The target, a nucleotidyltransferase family protein from Actinomycetota: MVQPPFDPYAILAALERHRVTYILIGSFARVVRGAEELPDGIDLVVPQRPETFRRLEQALGDLGATPADGKTLTLDENTPERQAVVELTSPEGTIKVVLEPAGTRGYDDLRRASTQEYLGRGLRPSIASTGDLARMLGALGREQDVSKLHALRRITELERSLGHGLAL

The starting antibody Fv: VH: EVQLQQSGAELVRAGSSVKMSCKASGYNFFFFHMNWVKQRPGQGLEWIGYIFPLLEKTKYNEKFKGKTTLTVDKSSSTAYMQLRSLTSEDSAVYFCARSPLVDEKEPKDYWGQGTTLTVSS VL: DIQMTQTTSSLSASLGDRVTISCRASQDIDKELNWYQQKPDGTVSLLIYYASKLASGVPSRFSGSGSGTDYSLTISNLEQEDIATYFCQQNLLYPWTFGGGTKLEIK

Co-folded model of the target and the binder:
Amino acid sequence: MVQPPFDPYAILAALERHRVTYILIGSFARVVRGAEELPDGIDLVVPQRPETFRRLEQALGDLGATPADGKTLTLDENTPERQAVVELTSPEGTIKVVLEPAGTRGYDDLRRASTQEYLGRGLRPSIASTGDLARMLGALGREQDVSKLHALRRITELERSLGHGLAL
Amino acid sequence: EVQLQQSGAELVRAGSSVKMSCKASGYNFFFFHMNWVKQRPGQGLEWIGYIFPLLEKTKYNEKFKGKTTLTVDKSSSTAYMQLRSLTSEDSAVYFCARSPLVDEKEPKDYWGQGTTLTVSS
Amino acid sequence: DIQMTQTTSSLSASLGDRVTISCRASQDIDKELNWYQQKPDGTVSLLIYYASKLASGVPSRFSGSGSGTDYSLTISNLEQEDIATYFCQQNLLYPWTFGGGTKLEIK
Repeated sequence: MVQPPFDPYAILAALERHRVTYILIGSFARVVRGAEELPDGIDLVVPQRPETFRRLEQALGDLGATPADGKTLTLDENTPERQAVVELTSPEGTIKVVLEPAGTRGYDDLRRASTQEYLGRGLRPSIASTGDLARMLGALGREQDVSKLHALRRITELERSLGHGLAL
Repeated sequence: EVQLQQSGAELVRAGSSVKMSCKASGYNFFFFHMNWVKQRPGQGLEWIGYIFPLLEKTKYNEKFKGKTTLTVDKSSSTAYMQLRSLTSEDSAVYFCARSPLVDEKEPKDYWGQGTTLTVSS
Repeated sequence: DIQMTQTTSSLSASLGDRVTISCRASQDIDKELNWYQQKPDGTVSLLIYYASKLASGVPSRFSGSGSGTDYSLTISNLEQEDIATYFCQQNLLYPWTFGGGTKLEIK
């Protein structure tokens, strides 16, 4: 019953204000696609370029986001070699910067099938395709994810019958 | 405490429309599918469809697609179902229900008390 | 659409009995099956999810089993409060579909 606060609109607005290039993945992206999960934060994949990291750090600063491990936040070309995921906490919810998304080659891999989805309030974030969300989740190989994969399967079947997105 | 409070019983004429409500409290209305289910007397349960309030996206059972419209009022945490072109076959109890989540550790559903619709000729 | 069949529409049993209610799906549903209880006053609640897992607050005398197309709900040590109609429901693919229900009565 008790859930930590989570305001996806506040987080996404900060990312858009600083013109951060990103693709949403993880539970919130699955929920946007129609999954019956309770989203727990924003997971994002970014191009690993210095300008993208600078803008992302500015957006995270505006949100009061700090690393969950208590260390100083540093996003640079060396971060992926040390961390696959940078987890942050903020007053608006958990944020994960996923530098090595499981089962993929990162941002450029995911970009091919991603679509922009209007969430209201002027926000149109890029969301990974249902197929790529399933690919990432399946690559983790965890038993607790079976029902989540079934949900993505039925969403994929719905999308094919309606002709939505690149996956048809 | 999670509660789903449905609007009262309806007696309506064949051929008309009706709109019933389901007011949610005790949880974050935006993040959960709201399902609607039909039960005719002495019959089983039929899933009508759901609405996802955050995005106002709907999914309908094809059987009900021309019959029903699902909407929400986010500011009042209320879901609505409109039935059109009513016939005697629409006489039933209609439930709203919040389904358990696929990843919930101790899942629990919540059902409204039901709204009885009687269609007269 | 996946059809769900409960061949037994009503069942009578004595207090303390062990009863089993069956449900069959028209195709493999990979344990994506729920059981619901509807009390005589019309109240509906989830008993079992994912074929065999107990929902929050459900007494341990309820259990579910099955895989593939064949599933069952077992009530051990039957109590007066168990008078209800029991529905299975698949949640593998849309549309969600329910079995026709099994009404349980106490002799």

Numbering runs sequentially along each chain, and residues without a VH or VL prefix belong to the target. Every structure and every effect on binding here is computed, not measured.

The site combines a loop, G34 to P39, with neighboring helices. VH lies over the loop and the hydrophobic residues Y9, V31, V32 and L119, and reaches S147 and K148. VL meets the helical face bearing H150, R154 and E157. Each mutant is built on and compared with the incumbent, the best design up to that point.

## VH G26V

What happens when VH G26V gives a CDR-H1 glycine a branched side chain? Predicted binding is essentially unchanged, and the starting design remains the incumbent. Neither residue makes steady contact with the target. Elsewhere, VH D103 trades its salt bridge with K148 for a hydrogen bond to the L38 backbone, among shifts with no evident net effect.

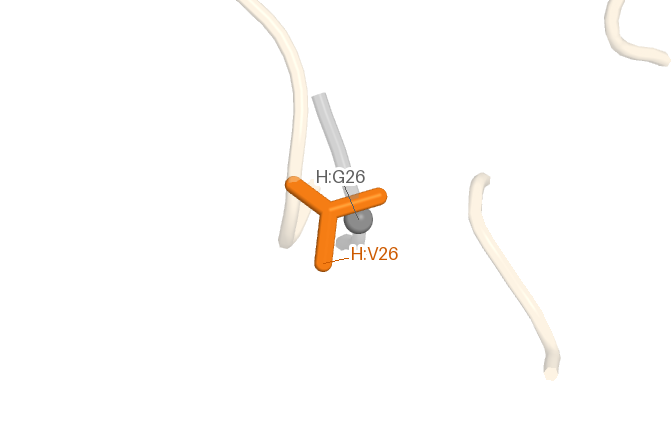
VH G26V with no target residue near enough to draw; close-ups show the old side chain in gray, the new in orange and target residues in blue. In every panel, a dashed line is a polar contact in that particular model; the text follows the consensus of the predictions, so the two can differ.

## VH D103Q

How does VH D103Q, which puts a longer, neutral side chain in CDR-H3, fare? It ranks far worse and is discarded. The aspartate forms a salt bridge with K148 but also sits near the like charge of E37. With glutamine, the complex cannot be modelled reliably. The preceding mutant lost that salt bridge at no apparent cost, so the extra length may matter more than the charge.

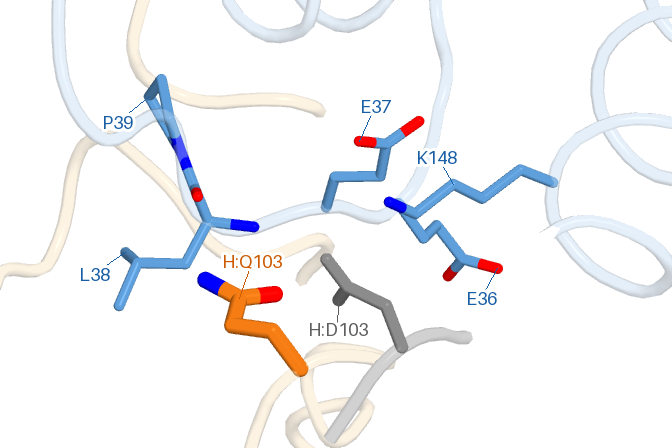
VH D103Q laid onto the earlier pose, with E36, E37, L38, P39 and K148.

## VH F31V

What does VH F31V, a smaller hydrophobic residue in CDR-H1, do? The mutant is predicted to bind much more weakly and is dropped. The phenylalanine rests against L38 and P39, whereas the valine mutant finds no dependable placement. Valine is probably too short to cover the surface that the ring does.

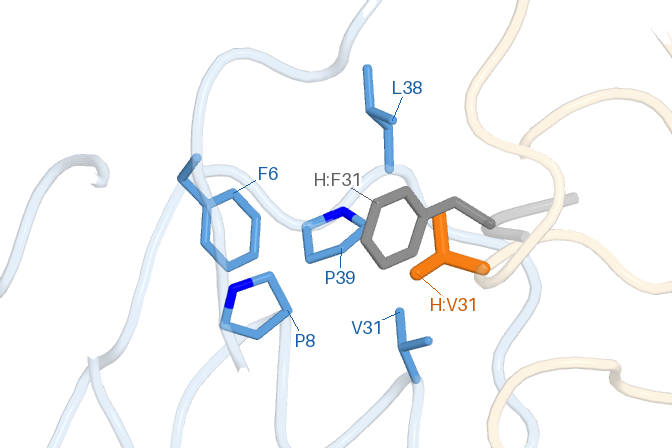
VH F31V with F6, P8, V31, L38 and P39.

## VL L93F

How does an aromatic ring in CDR-L3, VL L93F, compare? It outperforms the starting design in silico and becomes the incumbent. Leucine leans on E157, while phenylalanine spans both E157 and R154. These charged residues have nonpolar stems, and covering more of them plausibly explains the gain.

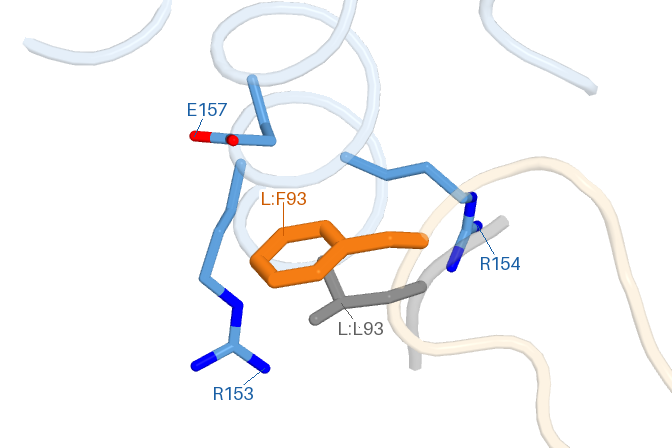
VL L93F with R153, R154 and E157.

## VH L55Y, VL Y50D and VL F93Y

What comes of combining VH L55Y in CDR-H2, VL Y50D in CDR-L2 and VL F93Y in CDR-L3? Predicted binding is far weaker, and none is kept. In the incumbent, VH L55 nestles against V32 and L119, VL Y50 against H150, and VL F93 against R154 and E157. All three positions become more polar, but with no trustworthy model of the complex, the loss cannot be assigned to any one.

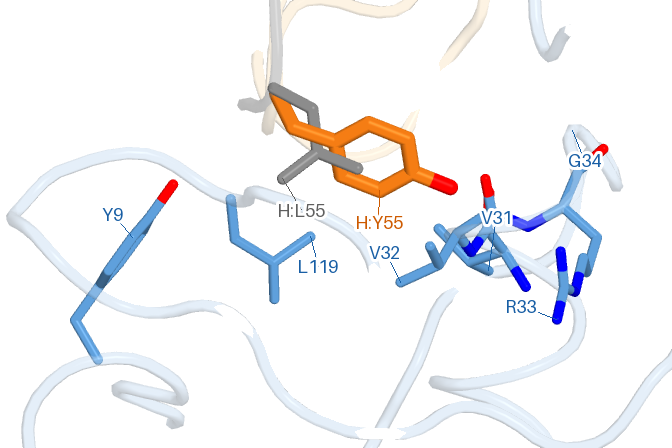
VH L55Y laid onto the earlier pose, with Y9, V31, V32, R33, G34 and L119.

## VH K57N

What follows when VH K57N shortens and neutralizes a CDR-H2 lysine? The mutant underperforms by a wide margin in silico and is set aside. The lysine only grazes V32 and E117, yet without it the binding arrangement becomes uncertain. Attraction to E117 may contribute, but such faint contacts do not explain so large a loss.

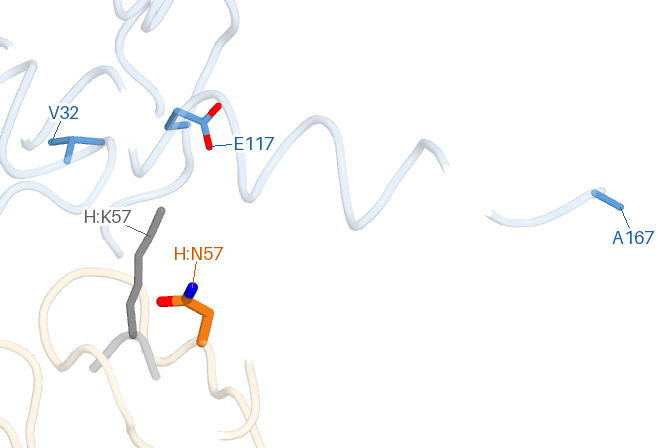
VH K57N with V32, E117 and A167.

## VL N91L

How does VL N91L, a polar-to-nonpolar swap in CDR-L3, rank? It ranks worse, so asparagine stays. Both residues hydrogen-bond to R154 through their backbone. The visible change lies elsewhere, in the loss of the incumbent's salt bridge between VL E32 and R153. The asparagine may help arrange the neighboring loops.

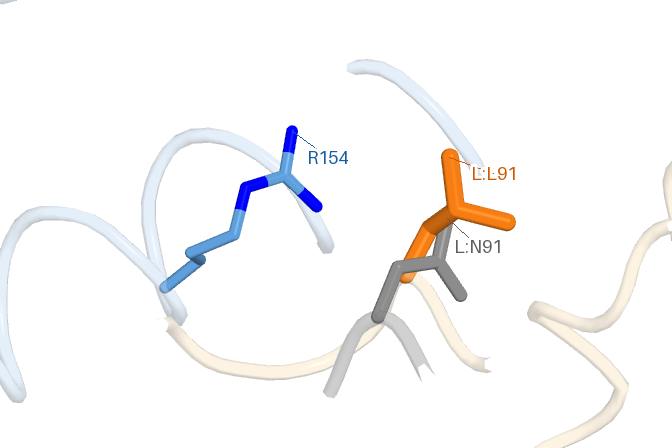
VL N91L beside R154.

## VH V102I

What is one more carbon in CDR-H3, VH V102I, worth? Predicted binding is weaker, and the incumbent stands. Isoleucine preserves the backbone pairing with E36 and the contacts with S147 and K148, and also touches E37. However, the backbone hydrogen bond to S147 disappears, as does the salt bridge from VL E32 to R153. In this background, the added bulk may nudge the interface out of position.

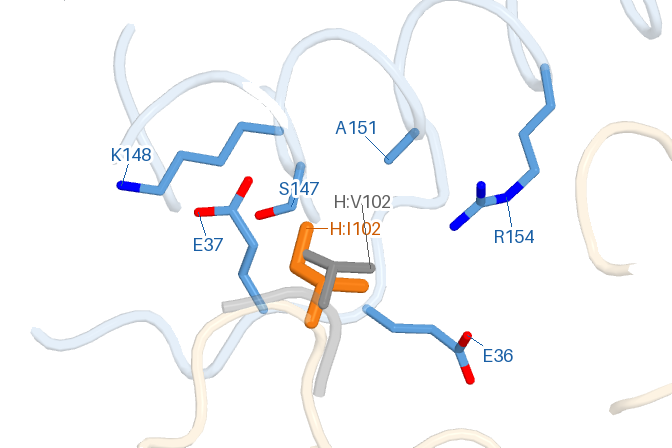
VH V102I with E36, E37, S147, K148, A151 and R154.

## VL E32N

What does VL E32N, replacing a CDR-L1 acid with a shorter amide, bring? It ranks far below the incumbent and is not retained. The glutamate hydrogen-bonds to H150 and pairs with R153, while the mutant has no well-defined placement. Asparagine probably lacks the reach, the charge or both for this basic face.

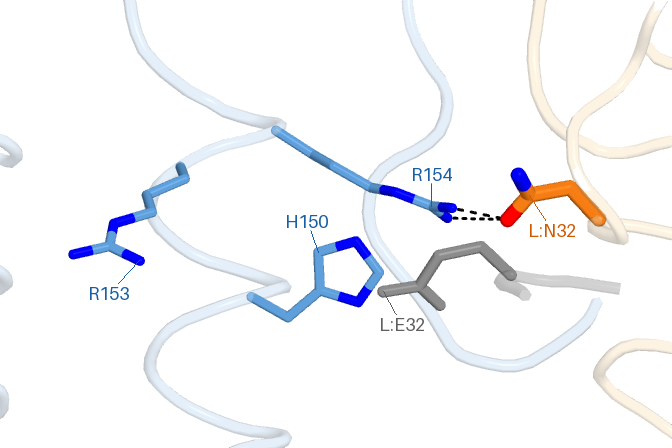
VL E32N with H150, R153 and R154.

## VH Y50N, VH V102I and VL F93L

How do VH Y50N in CDR-H2, VH V102I and the reversion VL F93L behave together? This mutant is predicted to bind more tightly, and all three pass into the new incumbent.

VH Y50 only brushed G34, whereas asparagine hydrogen-bonds to E36. VH I102 keeps the backbone pairing with E36, and VL L93 now reaches both R154 and E157. VH K57 and VH K59 gain hydrogen bonds to the backbone of V32 and G34, respectively, although VL D30 and VL E32 lose their salt bridges with R153. Removing the bulky tyrosine may let CDR-H2 settle closer, but no mutant isolates that change. Since VH V102I was unfavorable alone, it is either offset or better accommodated here.

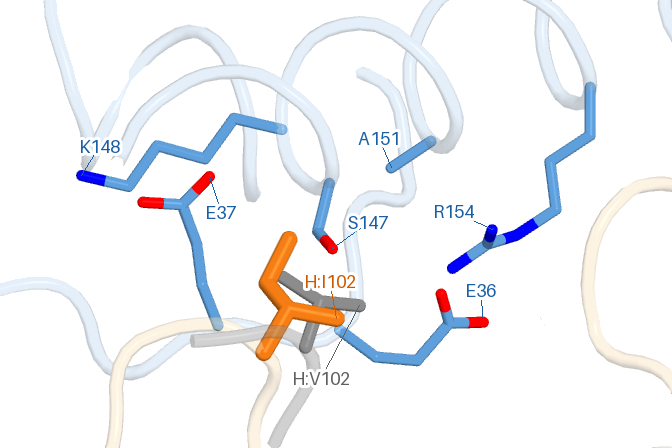
VH V102I within the combined mutant, with E36, E37, S147, K148, A151 and R154.

## VL E32N in the new background

How does VL E32N fare in this altered interface? Predicted binding is again much weaker, and glutamate stays. Here it hydrogen-bonds to S147 and H150, while asparagine makes no lasting contact. The antibody shifts, and VH K57 and VH K59 lose their bonds to the target backbone. The R153 salt bridge was already absent, so the hold on H150 is the likelier common factor.

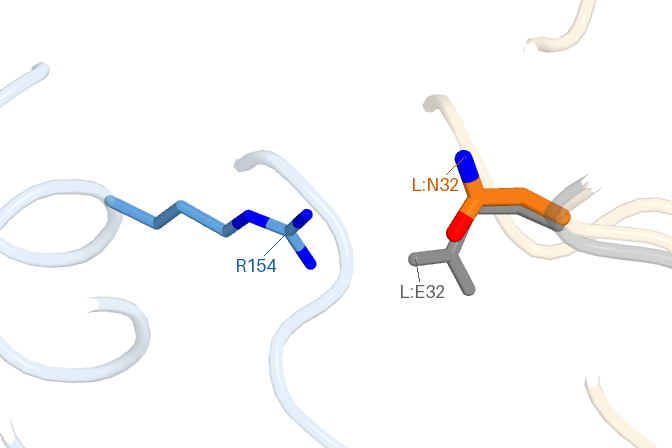
VL E32N beside R154, with the old binder laid onto the new pose.

## VH L101K, VL D30L and VL L92W

What about VH L101K in CDR-H3 together with VL D30L in CDR-L1 and VL L92W in CDR-L3? The combination ranks far worse and is abandoned. Lysine adds contact with E36 and a hydrogen bond to the E37 backbone, and tryptophan extends from H150 to R153 and R154. But leucine cannot make the hydrogen bond from VL D30 to H150, and VH K57 and VH K59 again release the target backbone. These losses may outweigh the added contact, though the mutations cannot be judged separately.

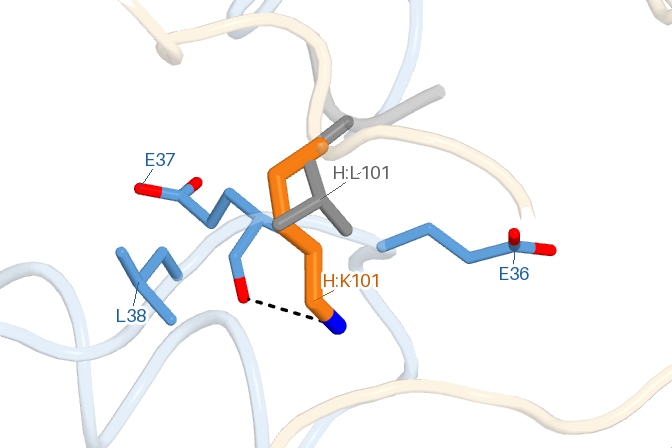
VH L101K with E36, E37 and L38.

## VH L101Y

What does VH L101Y do on its own? It ranks about level with the incumbent, which keeps its leucine. Tyrosine retains the contacts with E37 and L38 and adds E36. The position apparently has room for a ring but gains little from one.

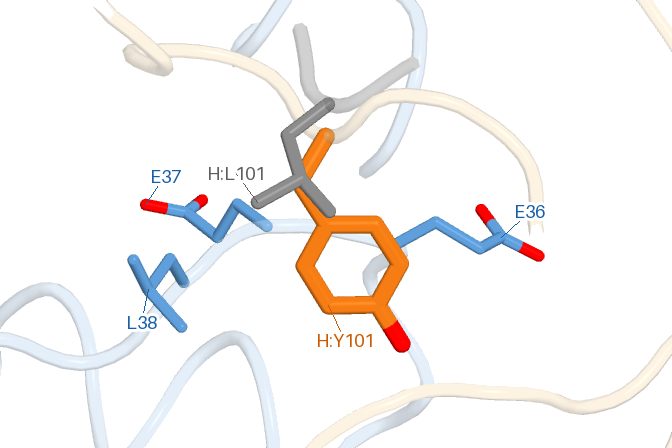
VH L101Y with E36, E37 and L38.

## VL L92I

How does moving a side-chain branch, as VL L92I does, affect the design? Predicted binding stays much the same, so leucine remains. Both isomers lie against H150, suggesting that either shape serves. VH F31 loses a contact with P8 at no clear cost.

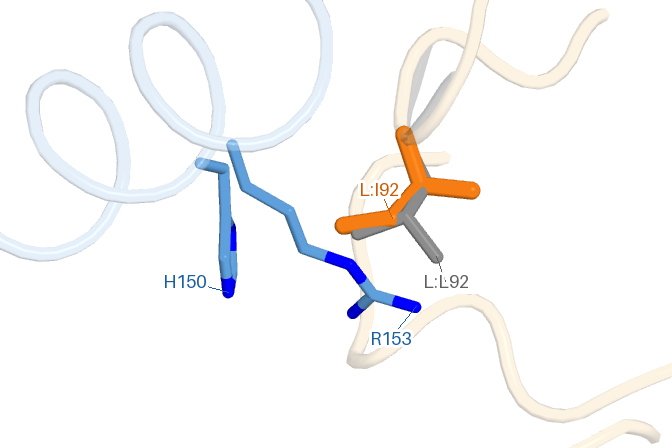
VL L92I with H150 and R153.

## VH D103N

What results from VH D103N, which removes a charge while preserving size? Predicted binding is stronger, and the mutant takes over as incumbent. By now the aspartate has no salt bridge with K148 and simply sits near the like-charged E37. Asparagine turns that likely repulsion into a hydrogen bond, and VH I102 gains a backbone pairing with L38. The contrast with glutamine may reflect length, though the backgrounds also differ.

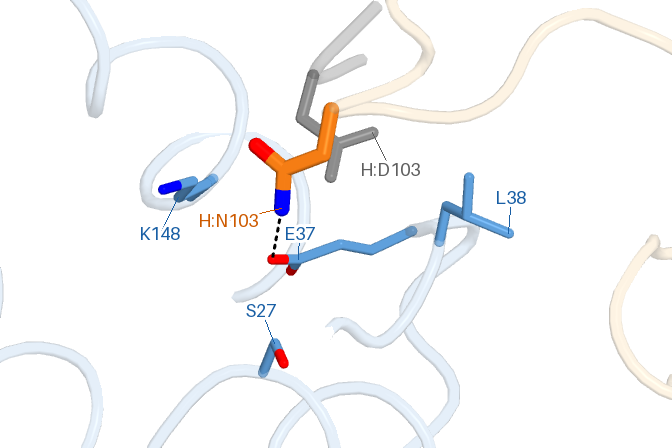
VH D103N with S27, E37, L38 and K148.

## VH L55F

How does the larger hydrophobic side chain of VH L55F compare? It performs about equally in silico and is not adopted. Phenylalanine keeps V32 and L119 and also reaches F28. This nonpolar patch seems to accept a ring without rewarding it.

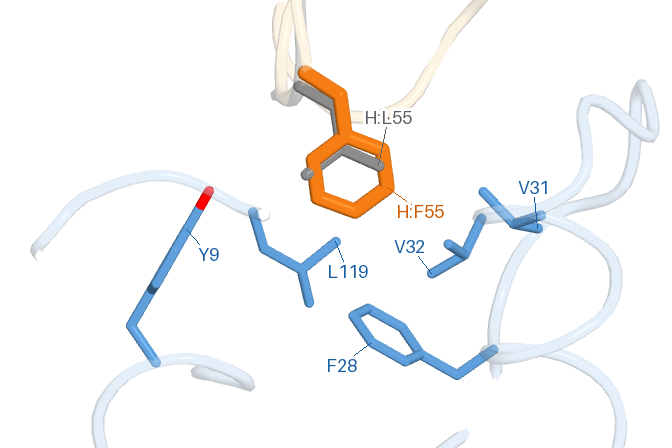
VH L55F with Y9, F28, V31, V32 and L119.

## VH L55Y, VL Y50S and VL L93V

What happens when VH L55Y accompanies VL Y50S and VL L93V? The mutant is predicted to bind far more weakly, leaving the incumbent in place. VH Y55 gives up L119 and hydrogen-bonds to E117 and the V32 backbone. VL S50 only skims S147, where tyrosine also brushed V146 and H150, and VL V93 loses E157 and scarcely meets R154. The antibody shifts, breaking the hydrogen bonds of VH N50, VH K57 and VH K59. Since phenylalanine was tolerated at VH 55, the hydroxyl is a suspect, but so are the smaller VL side chains.

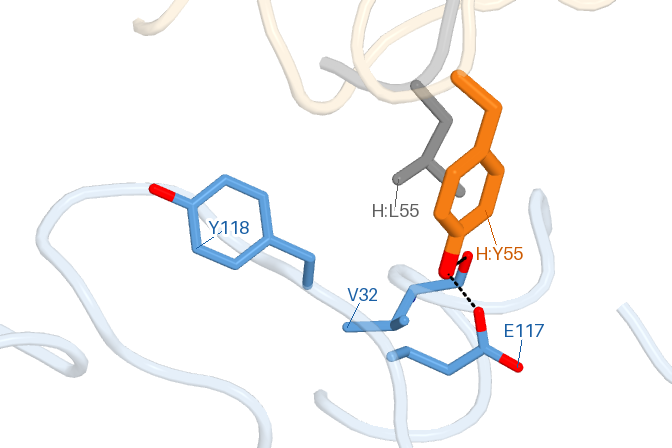
VH L55Y with V32, E117 and Y118, with the old binder laid onto the new pose.

## What the target wants

The best design carries VH Y50N, VH V102I and VH D103N, with VL back at its starting sequence. It ranks far better than the start, and its interface is predicted with confidence.

Its sequence: VH: EVQLQQSGAELVRAGSSVKMSCKASGYNFFFFHMNWVKQRPGQGLEWIGNIFPLLEKTKYNEKFKGKTTLTVDKSSSTAYMQLRSLTSEDSAVYFCARSPLINEKEPKDYWGQGTTLTVSS VL: DIQMTQTTSSLSASLGDRVTISCRASQDIDKELNWYQQKPDGTVSLLIYYASKLASGVPSRFSGSGSGTDYSLTISNLEQEDIATYFCQQNLLYPWTFGGGTKLEIK

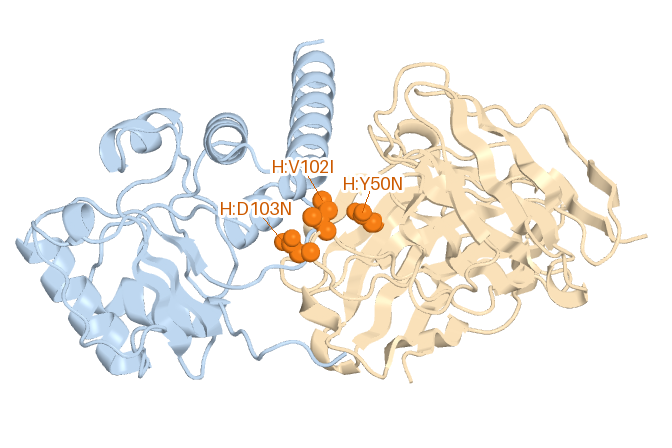
The final complex, with the target pale blue, the binder pale orange and side chains that differ from the start as orange spheres.

Along the acidic loop, the predictions favor hydrogen-bond donors and backbone pairing. VH N50, VH K59 and VL Y94 engage E36, VH N103 bonds to E37, and VH I102 pairs with the backbone of E36 and L38. The long lysines at VH 57 and VH 59 also hold the backbone from V32 to G34.

On the nonpolar patches, they favor an aromatic ring at VH 31, against F6, P8 and P39, and leucine or phenylalanine at VH 55, against V32 and L119. On the helical face, they favor keeping the acids VL E32 and VL D30 at H150, with the stronger evidence for VL E32, and leucine or phenylalanine at VL 93 across R154 and E157. VH 101 and VL 92 allow some variation.

The predictions argue against shortening VH F31, VH K57 or VL E32, against glutamine or an unpaired acid at VH 103, and against leucine at VL 91. Tyrosine at VH 55 warrants caution, though it was never tested alone. Extra contact is not enough in itself: larger side chains often touch more of this target without improving predicted binding.